Substitutions in a minibinder against RibD

The target was the riboflavin biosynthesis protein RibD from Streptomyces.

Target sequence: MGYIASGISMSLDGFVTGPGPTRERPLGARGGALRRWLDEPMATGDRVLLAGMRARTGAVVMGRNGYAPYEGGTAGPLGPTPCVVLTHTPPKPDEVGAPEVFTFVTGGIGEALERAGELAGGKDVVLHGASPVQQALRAGLVDELCVSLTPVILGSGTRLFDNLEGVHVQLERLQVVMSPGVTHLRFLVSR

Starting binder sequence: MRRVEIYIDGEPAEDAPNRDNLEWIARSMEAAGVTEADIIDADGERLRLRLEVEGDRLILHVERL

Structure prediction before any mutation:
Amino acid sequence: MGYIASGISMSLDGFVTGPGPTRERPLGARGGALRRWLDEPMATGDRVLLAGMRARTGAVVMGRNGYAPYEGGTAGPLGPTPCVVLTHTPPKPDEVGAPEVFTFVTGGIGEALERAGELAGGKDVVLHGASPVQQALRAGLVDELCVSLTPVILGSGTRLFDNLEGVHVQLERLQVVMSPGVTHLRFLVSR
Amino acid sequence: MRRVEIYIDGEPAEDAPNRDNLEWIARSMEAAGVTEADIIDADGERLRLRLEVEGDRLILHVERL
Repeated sequence: MGYIASGISMSLDGFVTGPGPTRERPLGARGGALRRWLDEPMATGDRVLLAGMRARTGAVVMGRNGYAPYEGGTAGPLGPTPCVVLTHTPPKPDEVGAPEVFTFVTGGIGEALERAGELAGGKDVVLHGASPVQQALRAGLVDELCVSLTPVILGSGTRLFDNLEGVHVQLERLQVVMSPGVTHLRFLVSR
Repeated sequence: MRRVEIYIDGEPAEDAPNRDNLEWIARSMEAAGVTEADIIDADGERLRLRLEVEGDRLILHVERL
């Protein structure tokens, strides 16, 4: 089985969205700054890292809020790559536009990651969004923590590192790659 | 998967302390279809990366700028 990893853009002050994210504005107010480095033309190093992450990813784990922008659509955040949605309230079968892409689980982050690992075919499982990252960290199930640190202070929104009371996680720096608009950080999670 | 070979400033770097990370970059360049990239590393150094594919070998040339 491949690694369980995060892959997310974050403000310097730890937010992965601005306030008030919606289906139409999934990064919330002023959250576009978190994704500026993805605008065309992308810096070559950023393009390299993004393509590498996509090639290594065999499945995605997300929460209900992470699923919302893709509801009724034909693909997930990595196109046809399998997605496991962890939710207490799975949609009715006729509400799912891409049932071959999305699998819904209700039994917790451990079940979600096990199912995603089966779907990943030996590739990595990527945690999409703050809630799955927080749940996997609390469960001790994260192998690598990868963040794309952007040079912005958002002041409010959805924090990546929240709901971690009693969690103490040591990190070993594996890689730092910088471009003008973003610093990519990859850490091995030690326990 | 192709075997990765790494050269730093023209010298083989099989035992470089950051070899695993350079391999990671080389495979990422292959996935992107990119044979040349300039990056800034953790120490603030500008690096020129050139990727050469030779059969089952993936050869990364790293040059400090």

All structures and effects on binding described here were computed, and none was measured experimentally.

Candidate 1. W24Q and A42M were made in the starting design. Trp24, in the binder's first helix, lay against target Leu49, Arg56, Gln175 and Arg186, while Ala42, in a loop, touched target Val176. Once both substitutions were in the sequence, predicted affinity was much lower, and the starting design remained the current lead. The variant could not be placed reliably on the target. Glutamine lacks tryptophan's broad aromatic face, a plausible cause, although the larger Met42 may have contributed.

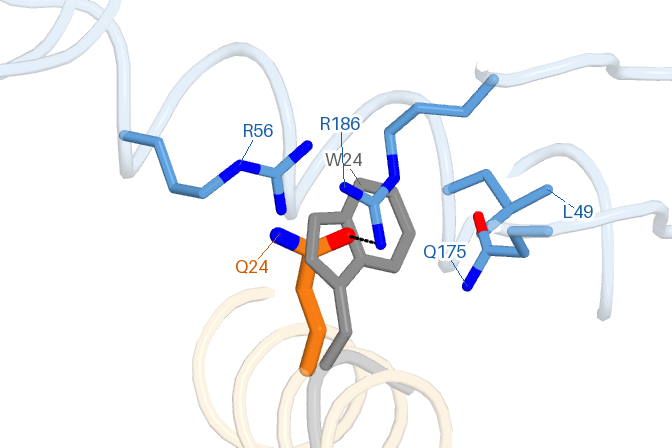
W24Q beside target Leu49, Arg56, Gln175 and Arg186, with the old side chain in gray, the new one in orange and target residues in blue. Only one of the repeated predictions is pictured each time, with dashes for its possible hydrogen bonds; the text follows the consensus of the predictions, so the two can differ.

Candidate 2. A32L enlarged a helix residue that touched target Val48. I40E replaced an isoleucine in the binder's second strand that rested on target Met178 and shared a backbone hydrogen bond with it. Applied to the current lead, the pair yielded a far looser predicted binder and was discarded. No dependable binding arrangement emerged. A carboxylate is a poor partner for methionine, but its effect could not be separated from that of Leu32.

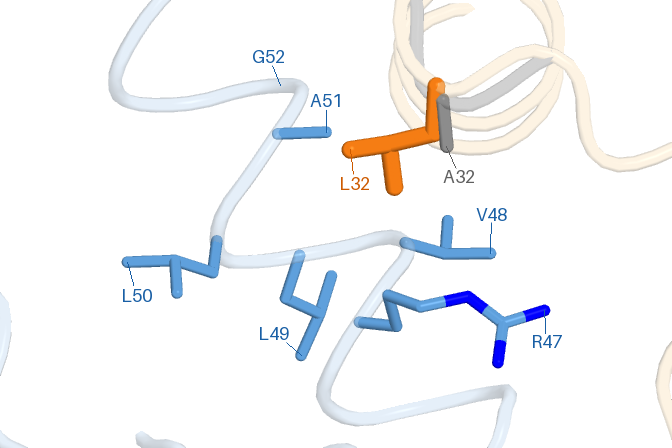
A32L, with the variant overlaid on the earlier design's pose, near target Arg47, Val48 and Ala51.

Candidate 3. N18D changed a binder loop residue with no lasting target contact, and A31E changed a helix residue that only grazed target Ala51, Gly52 and Ala55. The double variant was predicted to be better able to bind the target and became the current lead. Glu31 lay against Ala55, and the backbone of binder Trp24 gained a hydrogen bond to target Arg56, though binder Ala32 lost touch with Val48. Asp18 stayed clear of the target. Glutamate's longer reach may have extended the helix contact, but neither substitution was tested alone.

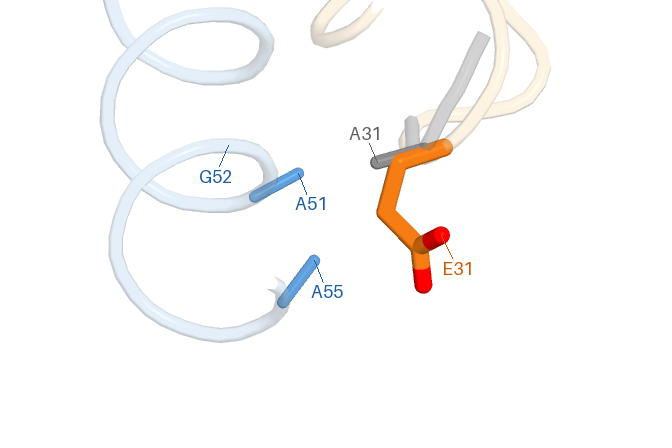
A31E beside target Ala51, Gly52 and Ala55.

Candidate 4. D20R reversed the charge of a binder helix residue that had no consistent partner on the target. S28A removed the hydroxyl from a serine that touched target Val48 and hydrogen-bonded to Arg56. Given these substitutions, predicted binding dropped sharply, and neither was kept. Arg20 found no partner either. Ala28 still met Val48 but could not bond to Arg56, and binder Trp24 lost its own bond to that arginine while gaining contact with Gly52. The missing hydroxyl seemed the likelier cause.

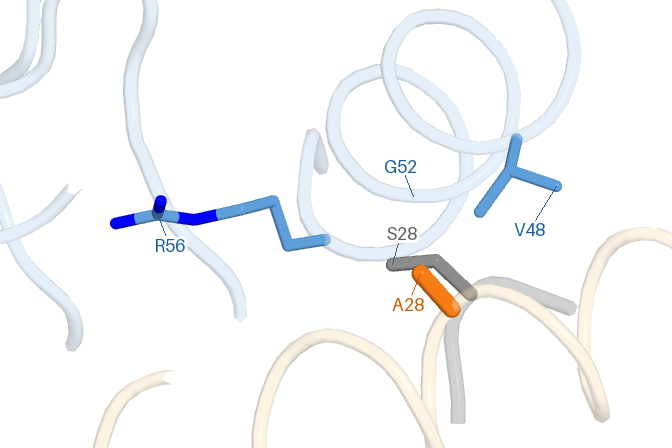
S28A beside target Val48, Gly52 and Arg56.

Candidate 5. N21D and W24R both altered the binder's first helix. Asn21 had hydrogen-bonded to target Arg186 and the backbone of Leu174, and Trp24 had covered target Leu49, Arg56, Gln175 and Arg186. Incorporating the pair was predicted to reduce affinity greatly, so the current lead stood. The modeled placement was too uncertain to read contacts from. Arg24 would bring positive charge toward the target's arginines, and Asp21 would lack asparagine's hydrogen-donating amide, so either might have been responsible.

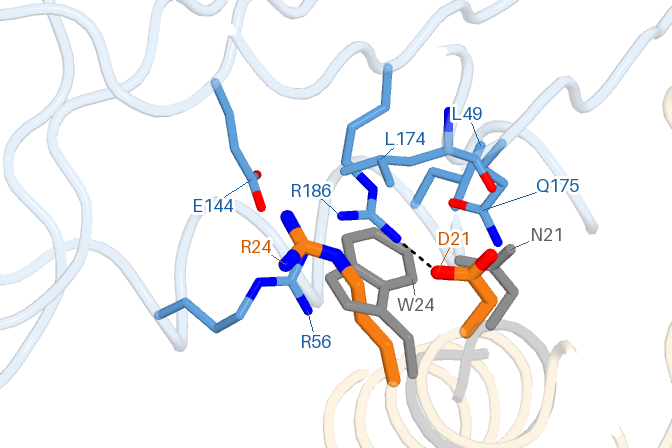
W24R and N21D near target Leu49, Arg56, Glu144, Leu174, Gln175 and Arg186.

Candidate 6. D20R, at the still unengaged helix position, was now paired with A37L in the binder's second strand, where alanine touched target Thr44. With both in the sequence, predicted affinity was higher, and this candidate became the current lead. Arg20 rested against target Tyr3 and hydrogen-bonded to it. Leu37 reached target Val48, binder Ala32 returned to that valine, and binder Val34 met Thr44. The backbone bond of binder Ile40 moved from target Met178 to Val176, while binder Asn21 lost its bond to Leu174 and Trp24 left Gln175. Leucine probably filled out the hydrophobic cluster around Val48. Because Arg20 had been idle in candidate 4, its new contact may have depended on this altered fit.

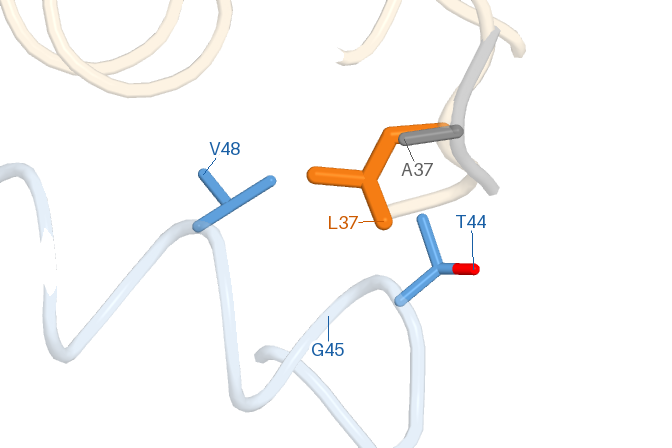
A37L, with the old binder overlaid on the new pose, near target Thr44, Gly45 and Val48.

Candidate 7. N21Q lengthened a helix residue that now touched target Leu174 and used its backbone to hydrogen-bond to Gln175. D41R reversed the charge of a strand residue that skimmed target Arg173 and Leu174. Applied together, they yielded a much looser binder in the prediction and were dropped. Gln21 kept the Leu174 contact but not the bond, and Arg41 made no stable contact. The backbone bonds from binder Ile40 to Val176 and binder Ala42 to Leu174 disappeared. An arginine near target Arg173 may have discouraged the pairing of binder and target strands.

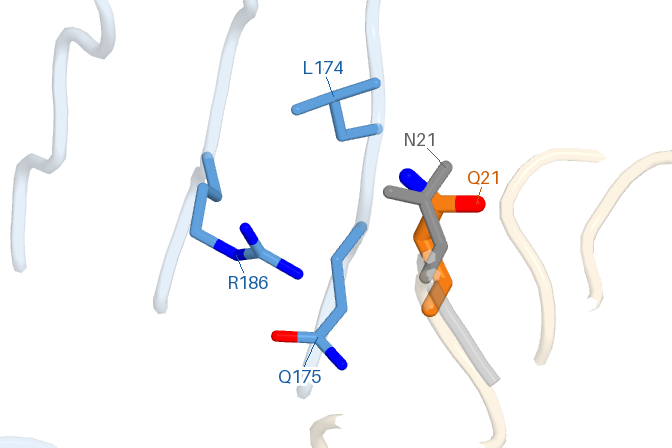
N21Q beside target Leu174, Gln175 and Arg186.

Candidate 8. A32I and L37R changed binder residues that both rested on target Val48, one from the helix and one from the strand. The variant was expected to be far less able to bind the target and was set aside. It had no trustworthy position in the complex. Arginine would put a charge into a greasy cluster, and beta-branched isoleucine is less comfortable in a helix than alanine, so both were possible causes.

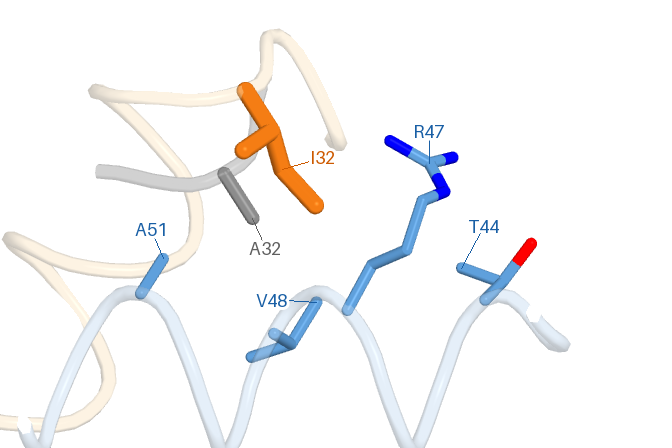
A32I near target Thr44, Arg47, Val48 and Ala51.

Candidate 9. I39G and D41T fell in the binder's second strand. Ile39 had lain across target Gln175 and Val177, whereas Asp41 only brushed Arg173 and Leu174. Predicted binding, given the two substitutions, fell steeply, and the current lead was retained. Neither new residue held on to the target, and the backbone bonds of binder Ile40 and Ala42 were lost, despite added contacts along the helix. Glycine offers no side chain to bury and makes a strand more flexible, which probably loosened the pairing.

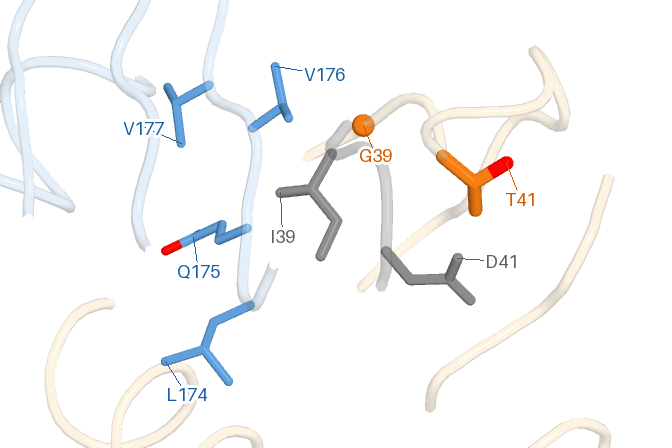
I39G and D41T along target Leu174, Gln175, Val176 and Val177.

Candidate 10. A32L, at the helix position touching target Val48, was combined with I40M. Binder Ile40 had covered target Val176 and Met178 and shared a backbone bond with Val176. Incorporating both was predicted to cut affinity severely, and they were not carried forward. Leu32 touched target Arg47 and Val48, so leucine could be accommodated there, and binder Asp18 gained a salt bridge to Arg186. However, Met40 held only Val176, binder Trp24 left Arg186, and binder Glu31 left Ala51. The larger Leu32 may have nudged the helix, while flexible methionine may have supported the strand less well than isoleucine.

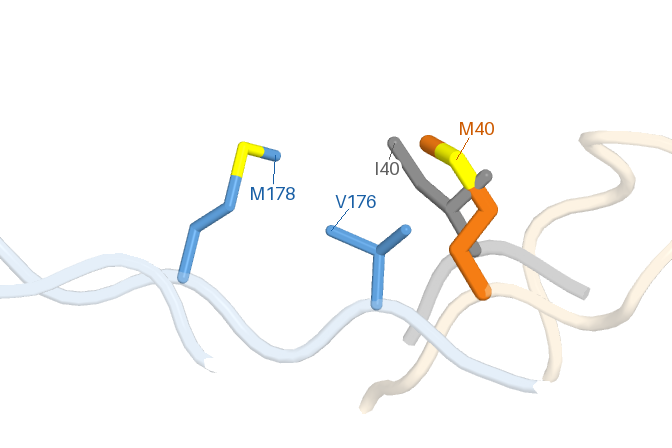
I40M beside target Val176 and Met178.

Candidate 11. N21A and E31D shortened two binder helix residues. Asn21 had engaged target Leu174 and Gln175, and Glu31 had spanned target Ala51 and Ala55. Once these were in place, computed affinity was far lower, leaving the current lead unchanged. Ala21 made only glancing contact with Leu174, Gln175 and Arg186, and Asp31 reached Ala55 but not Ala51. Reduced reach at both sites was a reasonable explanation, and aspartate also tends to destabilize helices more than glutamate.

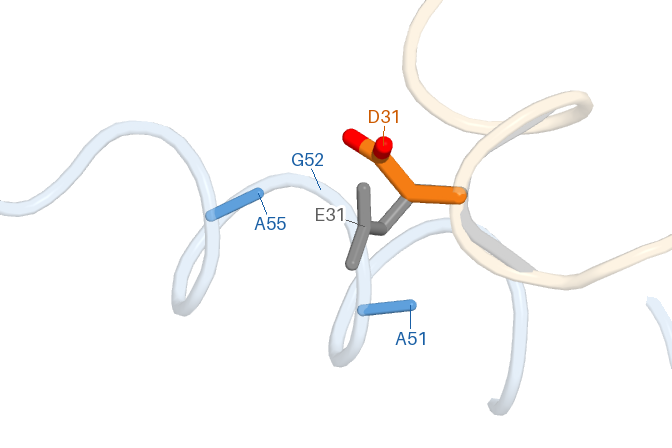
E31D beside target Ala51, Gly52 and Ala55.

Candidate 12. R20L replaced the binder arginine bonded to target Tyr3. W24Q replaced the tryptophan that covered target Leu49, Arg56 and Arg186 and bonded to Arg56 through its backbone. Together they yielded a far looser predicted binder and were rejected. Leu20 did not engage the target. Gln24 touched Arg56 and hydrogen-bonded to Arg186, but lost Leu49 and the backbone bond. The new polar contact apparently could not make up for losing both the aromatic ring and the link to Tyr3.

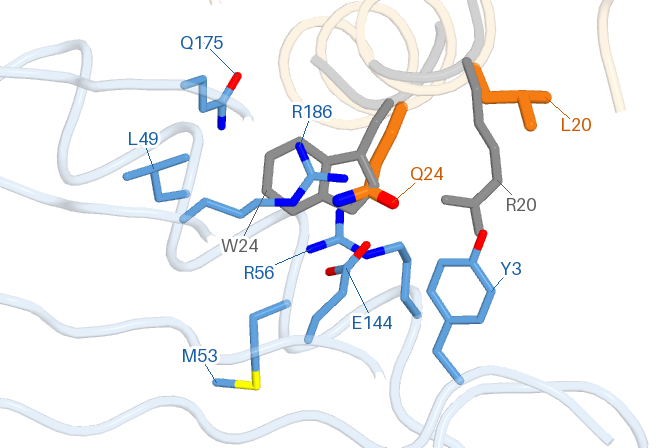
W24Q and R20L near target Tyr3, Leu49, Arg56 and Arg186.

Candidate 13. S28V changed the binder serine that touched target Val48 and bonded to Arg56, and I39F changed the isoleucine over target Gln175 and Val177. This variant was predicted to be much less able to bind and went no further. Its orientation on the target remained unresolved. Valine, like alanine earlier, has no hydroxyl to offer Arg56, and phenylalanine may have been too bulky for the space beside the target strand.

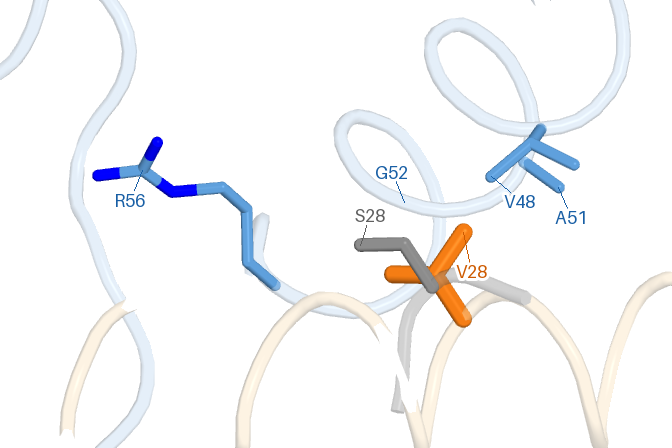
S28V near target Val48, Ala51, Gly52 and Arg56.

Candidate 14. L37E put a charge in place of the binder leucine on target Val48, and D43E lengthened a loop residue that just grazed target Arg173. Modeled binding with these substitutions dropped a long way, and the current lead stayed. Both glutamates kept the contacts of the residues they replaced, but binder Ala42 lost its contact and backbone bond with target Leu174. The contacts only partly explained so large a fall. Holding a carboxylate against valine may have carried a cost in lost hydration.

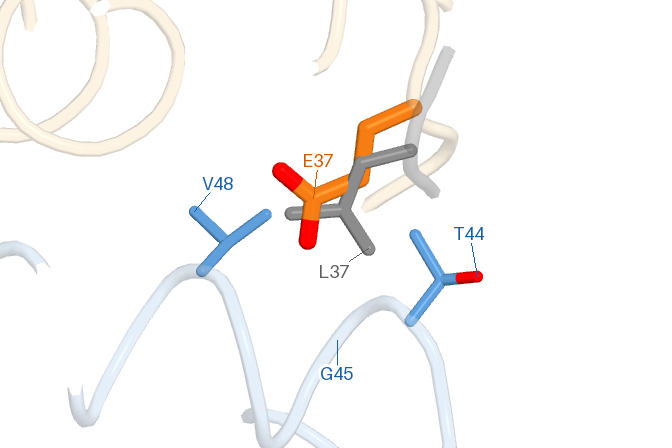
L37E beside target Thr44, Gly45 and Val48.

Candidate 15. S28W greatly enlarged the binder residue at target Val48 and Arg56, while I39S shrank the one at target Gln175 and Val177. Incorporating them was expected to reduce affinity substantially, and neither was retained. Trp28 lay against Gly52, Arg56 and Arg186 but lacked serine's hydrogen bond and Val48 contact, and Ser39 touched only Gln175. Binder Trp24 lost Arg186 and met Tyr3, Leu37 left Val48, and Ile40 left Met178. The added ring seemed to displace existing contacts, while serine gave up hydrophobic cover of Val177.

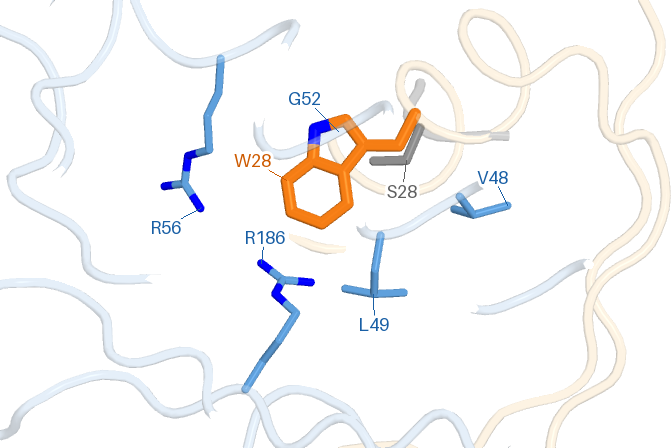
S28W near target Val48, Gly52, Arg56 and Arg186.

Candidate 16. R20D restored the starting aspartate where arginine had engaged target Tyr3, and S28F replaced the binder serine bonded to target Arg56. With the pair in the sequence, predicted affinity was much lower, so the current lead was kept. No credible complex was obtained. Asp20 had been compatible with binding in earlier models, which pointed toward Phe28 as the more disruptive change, since it added bulk and removed the hydroxyl.

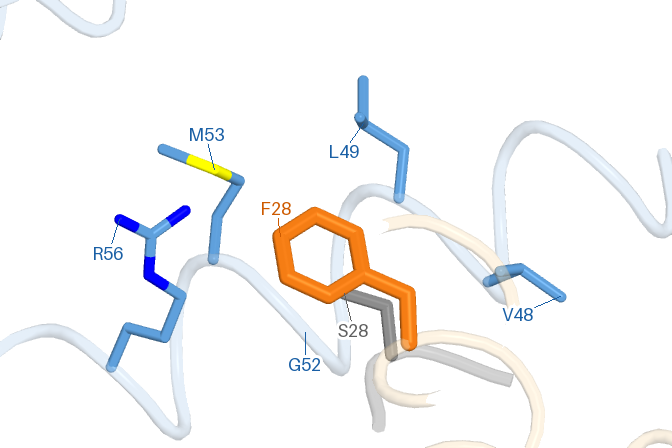
S28F near target Val48, Leu49, Gly52, Met53 and Arg56.

Candidate 17. W24R replaced the binder tryptophan on target Leu49, Arg56 and Arg186, and M29L changed a helix methionine that touched target Val48. Applied to the current lead, they yielded a far looser computed binder and were not adopted. Leu29 preserved the Val48 contact. Arg24 formed a salt bridge with target Glu144, but it lost Leu49 and sat close to the like charges of Arg56 and Arg186. The backbone bonds of binder Ile40 and Ala42 also vanished. Repulsion and the missing ring probably outweighed the salt bridge.

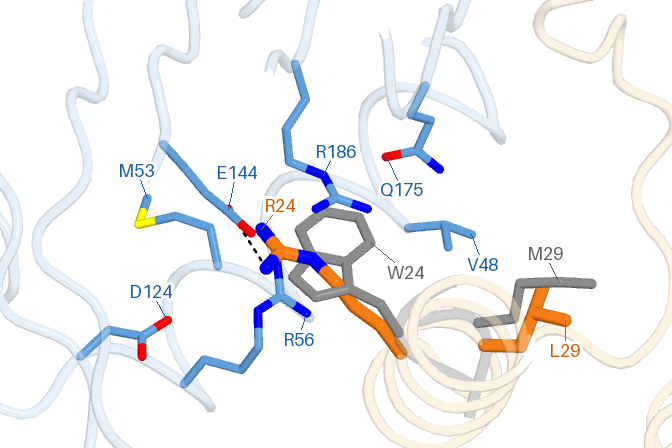
W24R and M29L near target Val48, Arg56, Glu144 and Arg186.

The best design overall was candidate 6, which carried N18D, D20R, A31E and A37L. It was predicted to bind far better than the starting design, and its interface was modeled with confidence.

Final binder sequence: MRRVEIYIDGEPAEDAPDRRNLEWIARSMEEAGVTELDIIDADGERLRLRLEVEGDRLILHVERL

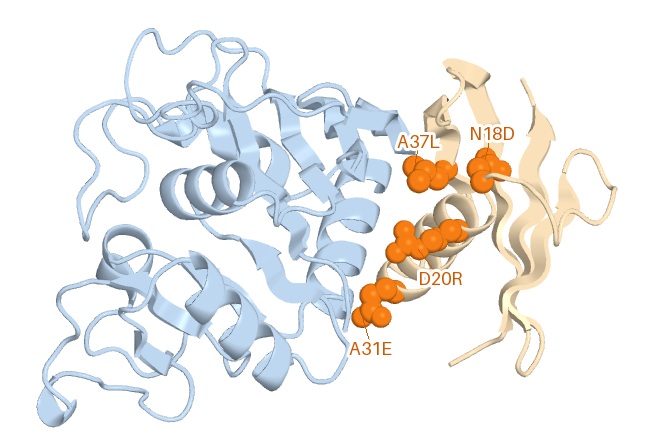
The whole final complex, with the target in pale blue, the binder in pale orange and side chains that differ from the start as orange spheres.

The predictions favored a binder that gripped both the target's helical surface around Val48 and Arg56 and its strand from Arg173 to Met178. Because substitutions came in pairs, preferences at single positions remain inferences. On the binder helix, the models favored tryptophan at 24 against Leu49, Arg56 and Arg186, and a small hydrogen-bonding serine at 28 for Arg56. Arginine at 20 reached Tyr3, asparagine at 21 fitted against Leu174 and Gln175, and glutamate at 31 was long enough to span Ala51 and Ala55.

Target Val48 was best served by nonpolar neighbors: binder Met29, a small Ala32, Val34 and Leu37. Along the target strand, the predictions favored beta-branched, hydrophobic isoleucines at binder positions 39 and 40, with backbone hydrogen bonds from Ile40 to Val176 and from Ala42 to Leu174. They disfavored designs that replaced Trp24 with a polar or positive residue, removed the hydroxyl or added bulk at 28, enlarged Ala32, put a charge at 37, or disturbed the strand pairing. A new salt bridge did not rescue predicted binding when these contacts were weakened.